Designing an antibody Fv against a sigma factor-like helix-turn-helix protein

A lone glutamate stands out on the arginine-rich helical face of our target, a sigma factor-like helix-turn-helix DNA-binding protein from Streptomyces. Just beyond it lie a short glycine-containing loop and a hydrophobic patch.

Target sequence: MCWRQATPLDAPGENPIGEEDRQLLILLVSGLKDEAIARQLGWSVRTMRRRMSRLLESLGAANRFQAGVIAARSGWL

Starting Fv: VH: DVKLQESGGGLVQPGGSLKLSCAASGFTVSRYHMSWVRQTPEKRLEWVAYIAIYLNLTYYPDTVKGRFTISRDNAKNTLYLQMNSLKEDTAMYYCARGPGGSSEGSEMAVWGAGTTVTVSS VL: DIQMTQSPSSLSASLGGKVTITCKASQDIEEVLAWYQHKPGKGPRLLIHYADELAPGIPSRFSGSGSGRDYSFSISNLEPEDIATYYCLQHRSGRTFGGGTKLEIK

Backbone model:
Amino acid sequence: MCWRQATPLDAPGENPIGEEDRQLLILLVSGLKDEAIARQLGWSVRTMRRRMSRLLESLGAANRFQAGVIAARSGWL
Amino acid sequence: DVKLQESGGGLVQPGGSLKLSCAASGFTVSRYHMSWVRQTPEKRLEWVAYIAIYLNLTYYPDTVKGRFTISRDNAKNTLYLQMNSLKEDTAMYYCARGPGGSSEGSEMAVWGAGTTVTVSS
Amino acid sequence: DIQMTQSPSSLSASLGGKVTITCKASQDIEEVLAWYQHKPGKGPRLLIHYADELAPGIPSRFSGSGSGRDYSFSISNLEPEDIATYYCLQHRSGRTFGGGTKLEIK
């Protein structure tokens, strides 16, 4: 049976990343600099950097590029 | 009730191999990033291996890269450190639990009591 | 490749006193720094994470501060249980411990 499940939108499993962390990842992989990321989220740059560091730690990522790879390969983006 | 217990240390000759174990209780080892850290005879702490929750990524410092391998056995809830080509590796070896998913926990917040490895002729 | 320089390597202080230990990173570590207490026969104990946040269950007489490359850790109202070696850890890029500070109470 080959019906178009285009899976609606990638019938993904449970996403363990919270919505704020997901938004941070999206902005990161779009190539924005820290100031622009912080501005879009309505945060100070200090808050954005602190949140980014915790996100990288929770992903086990050695750097921001690797965080993007982990998130993409795990289906969270 | 969260606990880590290292084992498998001992005396080994230069060039030899040894495999350390770290039994975890009170949590599931595959849900946390895990590390091995050693304390040298000079009382310096050195991180020597890391395994991530995701994609089975592993990281090592240059001093042990290619000689040490971190792994885990989820069925036994146990972390391992395979050490080959031993040389200046005499130390007390600790396993440590880092954060889990969704920012649960902190980097190296839970440690075992350690196991001693002595490399001598 | 981040180096951590911890000072002093040892110090001695009186009960009830205050001590301060510093760590300097070779580059900006964006406050991704922790402080540990280590006693013989035990694994290290996390005291402070992200430069200034107390770990759960740690008394407020322990404190941390700093930014960029320069970080400080203090213990006030020293107690006999504080005899230990203290280490900073940067985990911004890789993981690098400071050289340690052995604290004695006279």

The prefixes H: and L: mark the binder's heavy and light chains, numbered sequentially, while target residues carry no prefix. At the start, the light chain faces R46, R50 and R54, the heavy chain covers L59, G60, I70 and W76, and both meet at the glutamate, E57. All structures and binding outcomes here are computed, not measured. Each mutant is made from the running best and compared with it.

1. For the H:Y50F mutant, predicted affinity stays about level, and the starting design remains the running best. Either ring rests against G60, so the hydroxyl of this CDR-H2 tyrosine appears dispensable, even though some contacts with R50 and E57 lapse elsewhere.

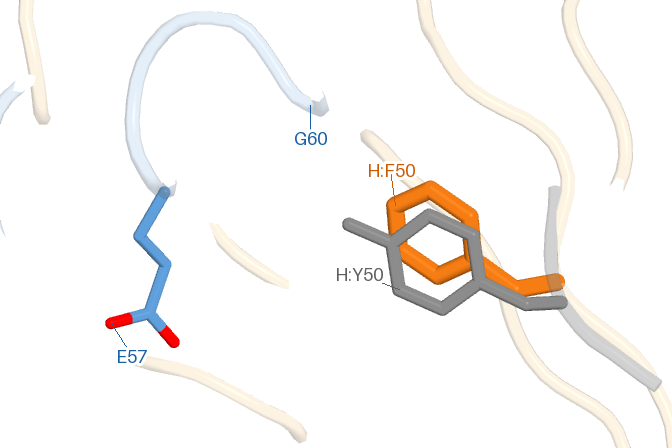
H:Y50F near E57 and G60, with the old side chain gray, the new one orange and target residues blue. These views use one predicted model apiece and draw its polar contacts as dashes; the text follows the consensus of the predictions, so the two can differ.

2. With L:E31R, the binder is expected to bind less avidly. This CDR-L1 glutamate forms salt bridges with R46 and R50, whereas arginine puts a positive charge beside R46. Trading attraction for repulsion is the likely cost.

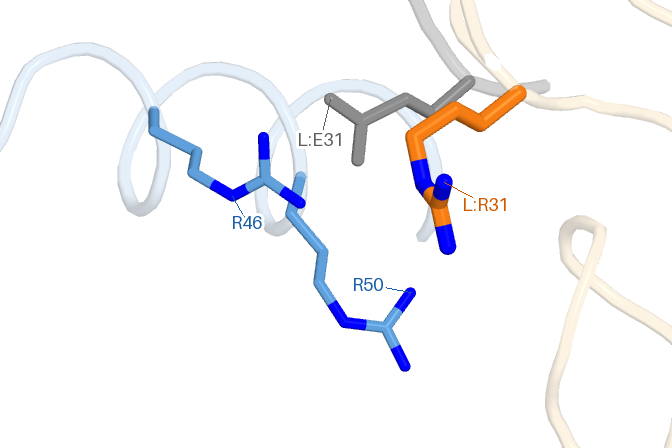
L:E31R with target residues R46 and R50.

3. H:Y59F makes little difference to modelled complex formation and is not kept. The CDR-H2 tyrosine lies against A62 and Q66 and hydrogen-bonds to Q66 and the G60 backbone. Phenylalanine only grazes E57 and G60, but the binder adopts a different pose, so we cannot conclude that those bonds are unimportant in the original one.

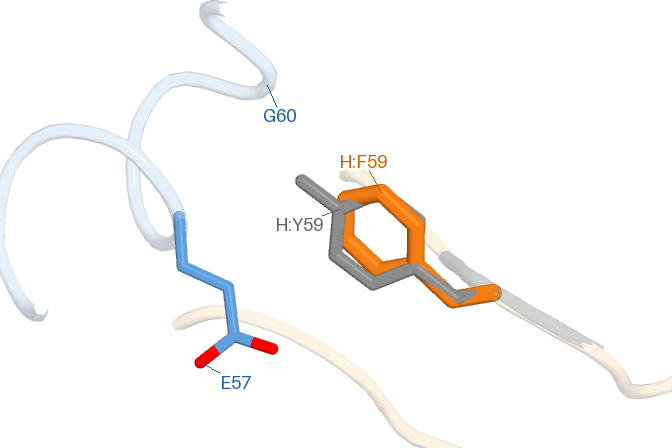
H:Y59F near E57 and G60, with the old binder laid onto the new pose.

4. For L:Y50P, computed affinity falls sharply. This CDR-L2 tyrosine leans on R54 and makes a backbone hydrogen bond with R50. The mutant cannot be placed reliably on the target, perhaps because proline both removes the aromatic ring and constrains the loop backbone.

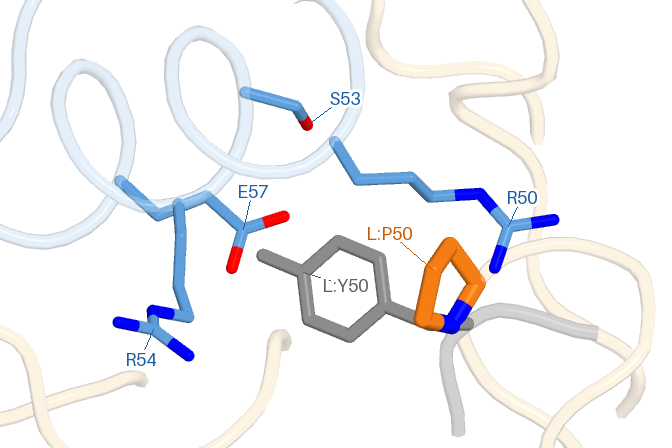
L:Y50P with target residues R50, S53, R54 and E57.

5. With H:G101I, the binder is predicted to bind more avidly, and this mutant becomes the running best. Glycine in CDR-H3 scarcely reaches S58, while isoleucine packs against E14 and P16. The added buried surface plausibly helps, as may a new hydrogen bond from H:S103 to S58.

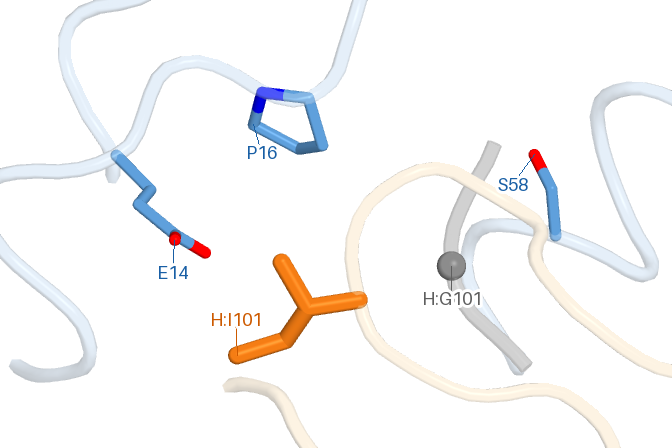
H:G101I with target residues E14, P16 and S58.

6. H:Y59A brings a loss in modelled complex formation. Alanine keeps no lasting contact with the target. A methyl group seems too short to replace the tyrosine's packing and hydrogen bonds around G60, A62 and Q66.

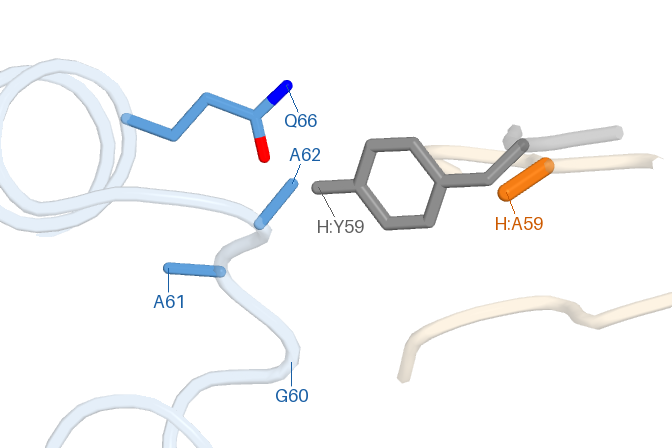
H:Y59A with target residues G60, A61, A62 and Q66.

7. For H:Y54K, predicted affinity falls relative to the running best. This CDR-H2 tyrosine covers L59, I70 and W76. Lysine still reaches I70 and W76 but loses L59, and its charge probably suits the hydrophobic patch poorly. The bond from H:S103 to S58 also disappears.

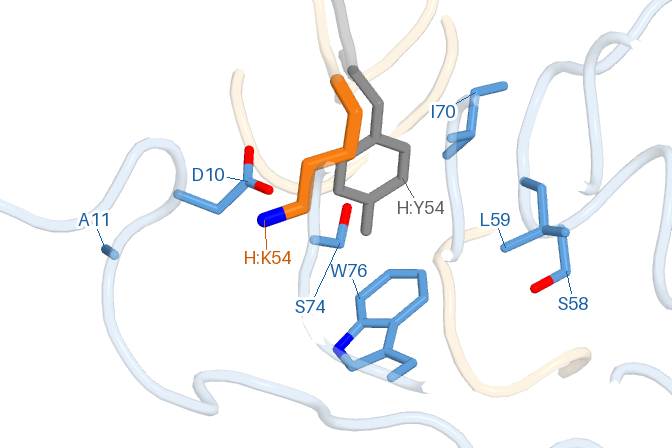
H:Y54K among target residues including L59, I70 and W76.

8. With H:Y59S, the binder is expected to hold the target less tightly. Serine retains a hydroxyl but, like alanine, makes no persistent contact. The hydroxyl presumably needs the ring to carry it within reach of G60 and Q66.

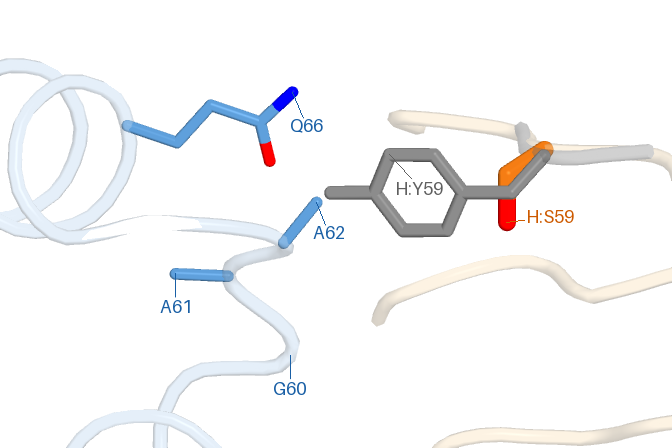
H:Y59S with target residues G60, A61, A62 and Q66.

9. L:E30I yields a gain in computed complex formation and is carried forward. The CDR-L1 glutamate packs against R49 without forming a salt bridge, while isoleucine spreads across R46, R49 and R50. Arginine has a hydrocarbon stem as well as a charged tip, and packing there may outweigh the loss of the H:R31 salt bridge to E14 and the H:S103 bond to S58.

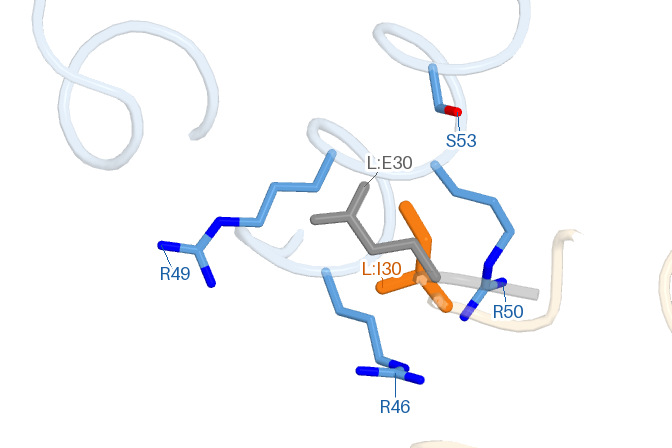
L:E30I with target residues R46, R49, R50 and S53.

10. For L:Y50D, predicted affinity falls. In the running best, tyrosine rests on R54 and hydrogen-bonds to E57. Aspartate hardly meets R54, the pose shifts, and L:E53 loses its salt bridge to that arginine. A complementary charge apparently cannot replace the ring, and nearby E57 may repel it.

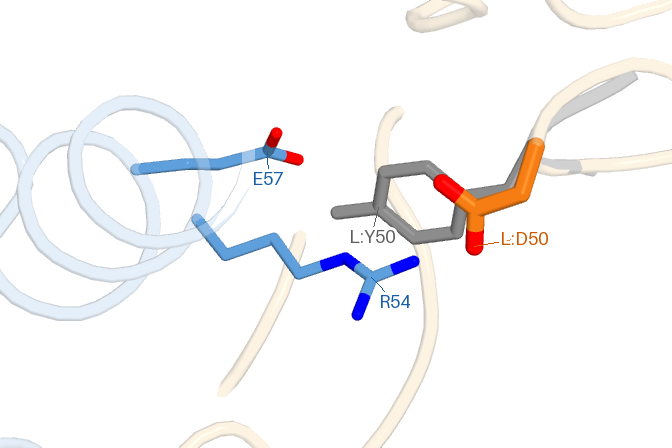
L:Y50D with target residues R54 and E57.

11. With H:S102R, the binder is predicted to bind much as before, so serine stays. This CDR-H3 serine only brushes P16, and arginine likewise skims E14, N15 and P16. No salt bridge forms with E14, which may be why the charge adds nothing evident.

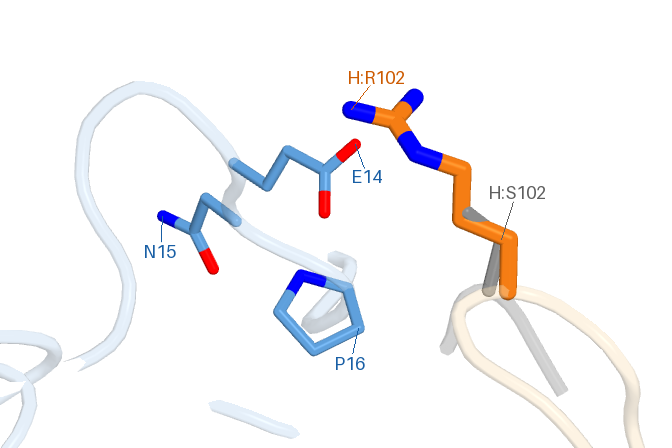
H:S102R with target residues E14, N15 and P16.

12. H:Y54Q causes a large loss in modelled complex formation. Glutamine keeps I70 and W76 but gives up L59. In CDR-H1, H:H33 also loses its packing against L59 and its hydrogen bond to the G60 backbone, suggesting that the tyrosine helps seat neighbouring residues.

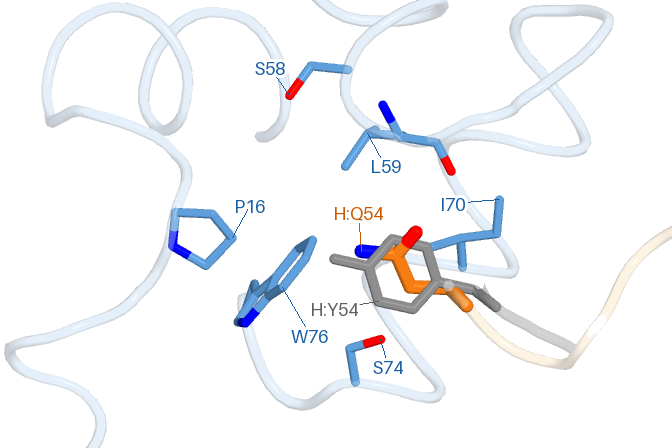
H:Y54Q among target residues including L59, I70 and W76.

13. For L:R92A, computed affinity falls. Both side chains at this CDR-L3 position make only glancing contact with S53, so direct contacts do not explain the result. An indirect effect is possible, since L:I30 loses its hold on R46.

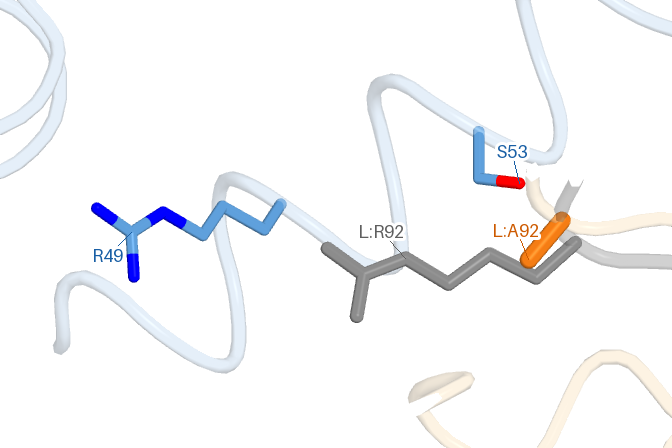
L:R92A with target residues R49 and S53.

14. With H:Y54I, the binder is expected to bind far less avidly. Isoleucine contacts I70 and W76 but misses L59, while H:H33 lets go of G60 and L:E31 loses its salt bridge to R50. Charged, polar and aliphatic replacements all lose L59, so the ring's shape and reach probably matter more than hydrophobicity alone.

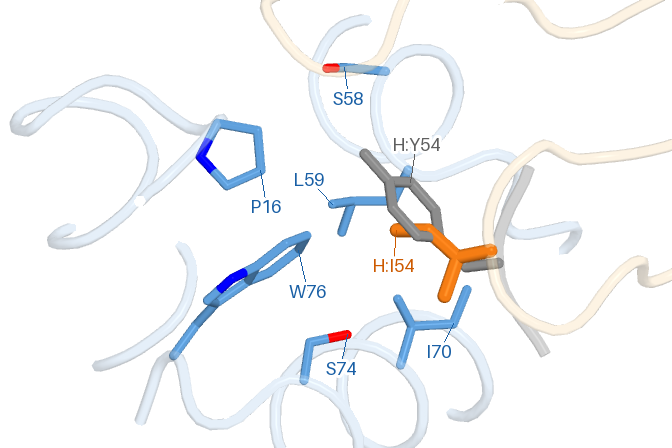
H:Y54I among target residues including L59, I70 and W76.

15. L:I30V produces a gain in predicted complex formation and becomes the running best. Valine keeps the packing against R49 and R50 but no longer reaches R46. The contacts alone do not account for the gain, though the smaller branched side chain may fit more comfortably.

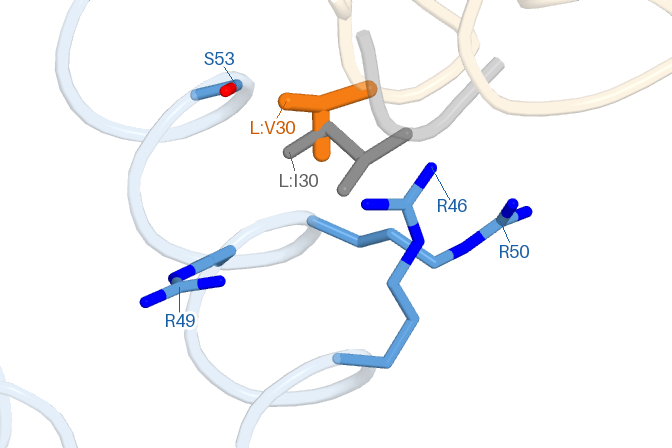
L:I30V with target residues R46, R49, R50 and S53.

16. For L:D28N, modelled affinity drops. The CDR-L1 aspartate forms a salt bridge with R46, whereas asparagine finds no stable partner, and L:V30 slips off R50. Because the two side chains are so similar in size, the lost charge is the likely cause.

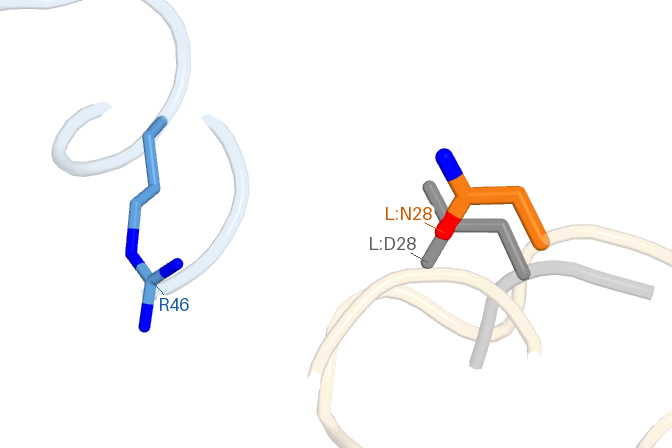
L:D28N with target residue R46.

17. With H:S102V, predicted binding is about as before, and the substitution is not kept. Serine has no consistent target contact in the running best, and valine merely grazes N15 and P16. As with arginine, the position seems too peripheral to matter much.

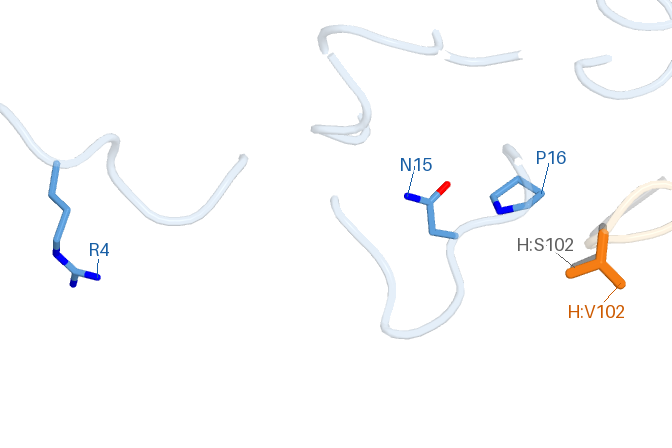
H:S102V with target residues R4, N15 and P16.

18. H:P99L leads to a loss in computed complex formation. Proline sits against E57, and leucine touches both E57 and S58, so the contacts offer no clear reason. Proline may instead serve to hold CDR-H3 in a suitable shape.

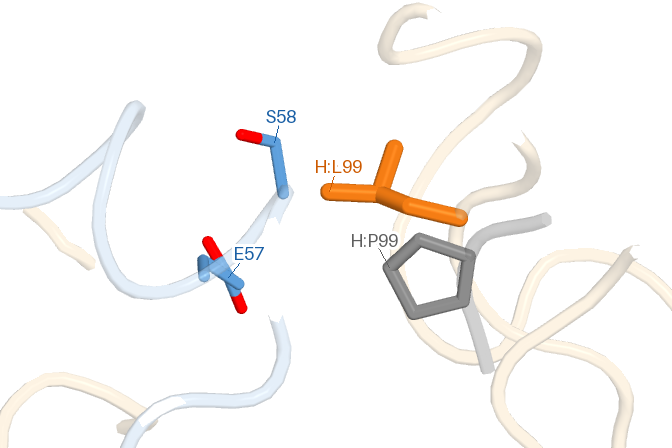
H:P99L with target residues E57 and S58.

The best design overall is mutant 15, which carries H:G101I and L:E30V, the latter reached by way of isoleucine. Its predicted binding is far better than that of the start, with moderate confidence in the modelled interface.

Final Fv: VH: DVKLQESGGGLVQPGGSLKLSCAASGFTVSRYHMSWVRQTPEKRLEWVAYIAIYLNLTYYPDTVKGRFTISRDNAKNTLYLQMNSLKEDTAMYYCARGPGISSEGSEMAVWGAGTTVTVSS VL: DIQMTQSPSSLSASLGGKVTITCKASQDIVEVLAWYQHKPGKGPRLLIHYADELAPGIPSRFSGSGSGRDYSFSISNLEPEDIATYYCLQHRSGRTFGGGTKLEIK

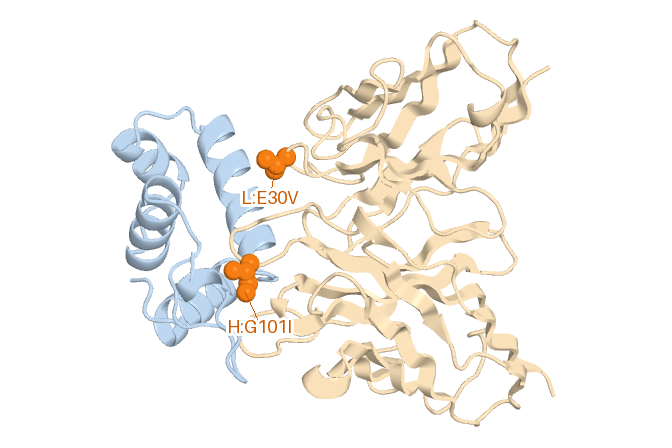
The final complex, with the target pale blue, the binder pale orange and the H:G101I and L:E30V side chains as orange spheres.

What does this target want from a binder? On the hydrophobic side, the predictions favor tyrosine at H:54 spanning L59, I70 and W76, with H:L55 and H:L57 alongside. Around G60, H:H33 and H:Y59 hydrogen-bond to the target backbone. Phenylalanine is tolerated at H:50 and, in a different pose, at H:59. In CDR-H3, they favor proline at H:99 and isoleucine at H:101, although the isoleucine's packing is not among the final model's main contacts. They show little preference at H:102.

On the basic side, the predictions favor acids that form salt bridges, as L:D28 and L:E31 do with R46, beside a small branched hydrophobe at L:30 against R49 and R50. Tyrosine at L:50 links R54 and E57, which also pair with L:E53 and L:H91 respectively. Arginine is preferred to alanine at L:92, for unclear reasons. The changes to avoid are neutralizing L:28, reversing the charge at L:31, shortening H:59, and replacing the ring at H:54 or L:50 with a nonaromatic side chain.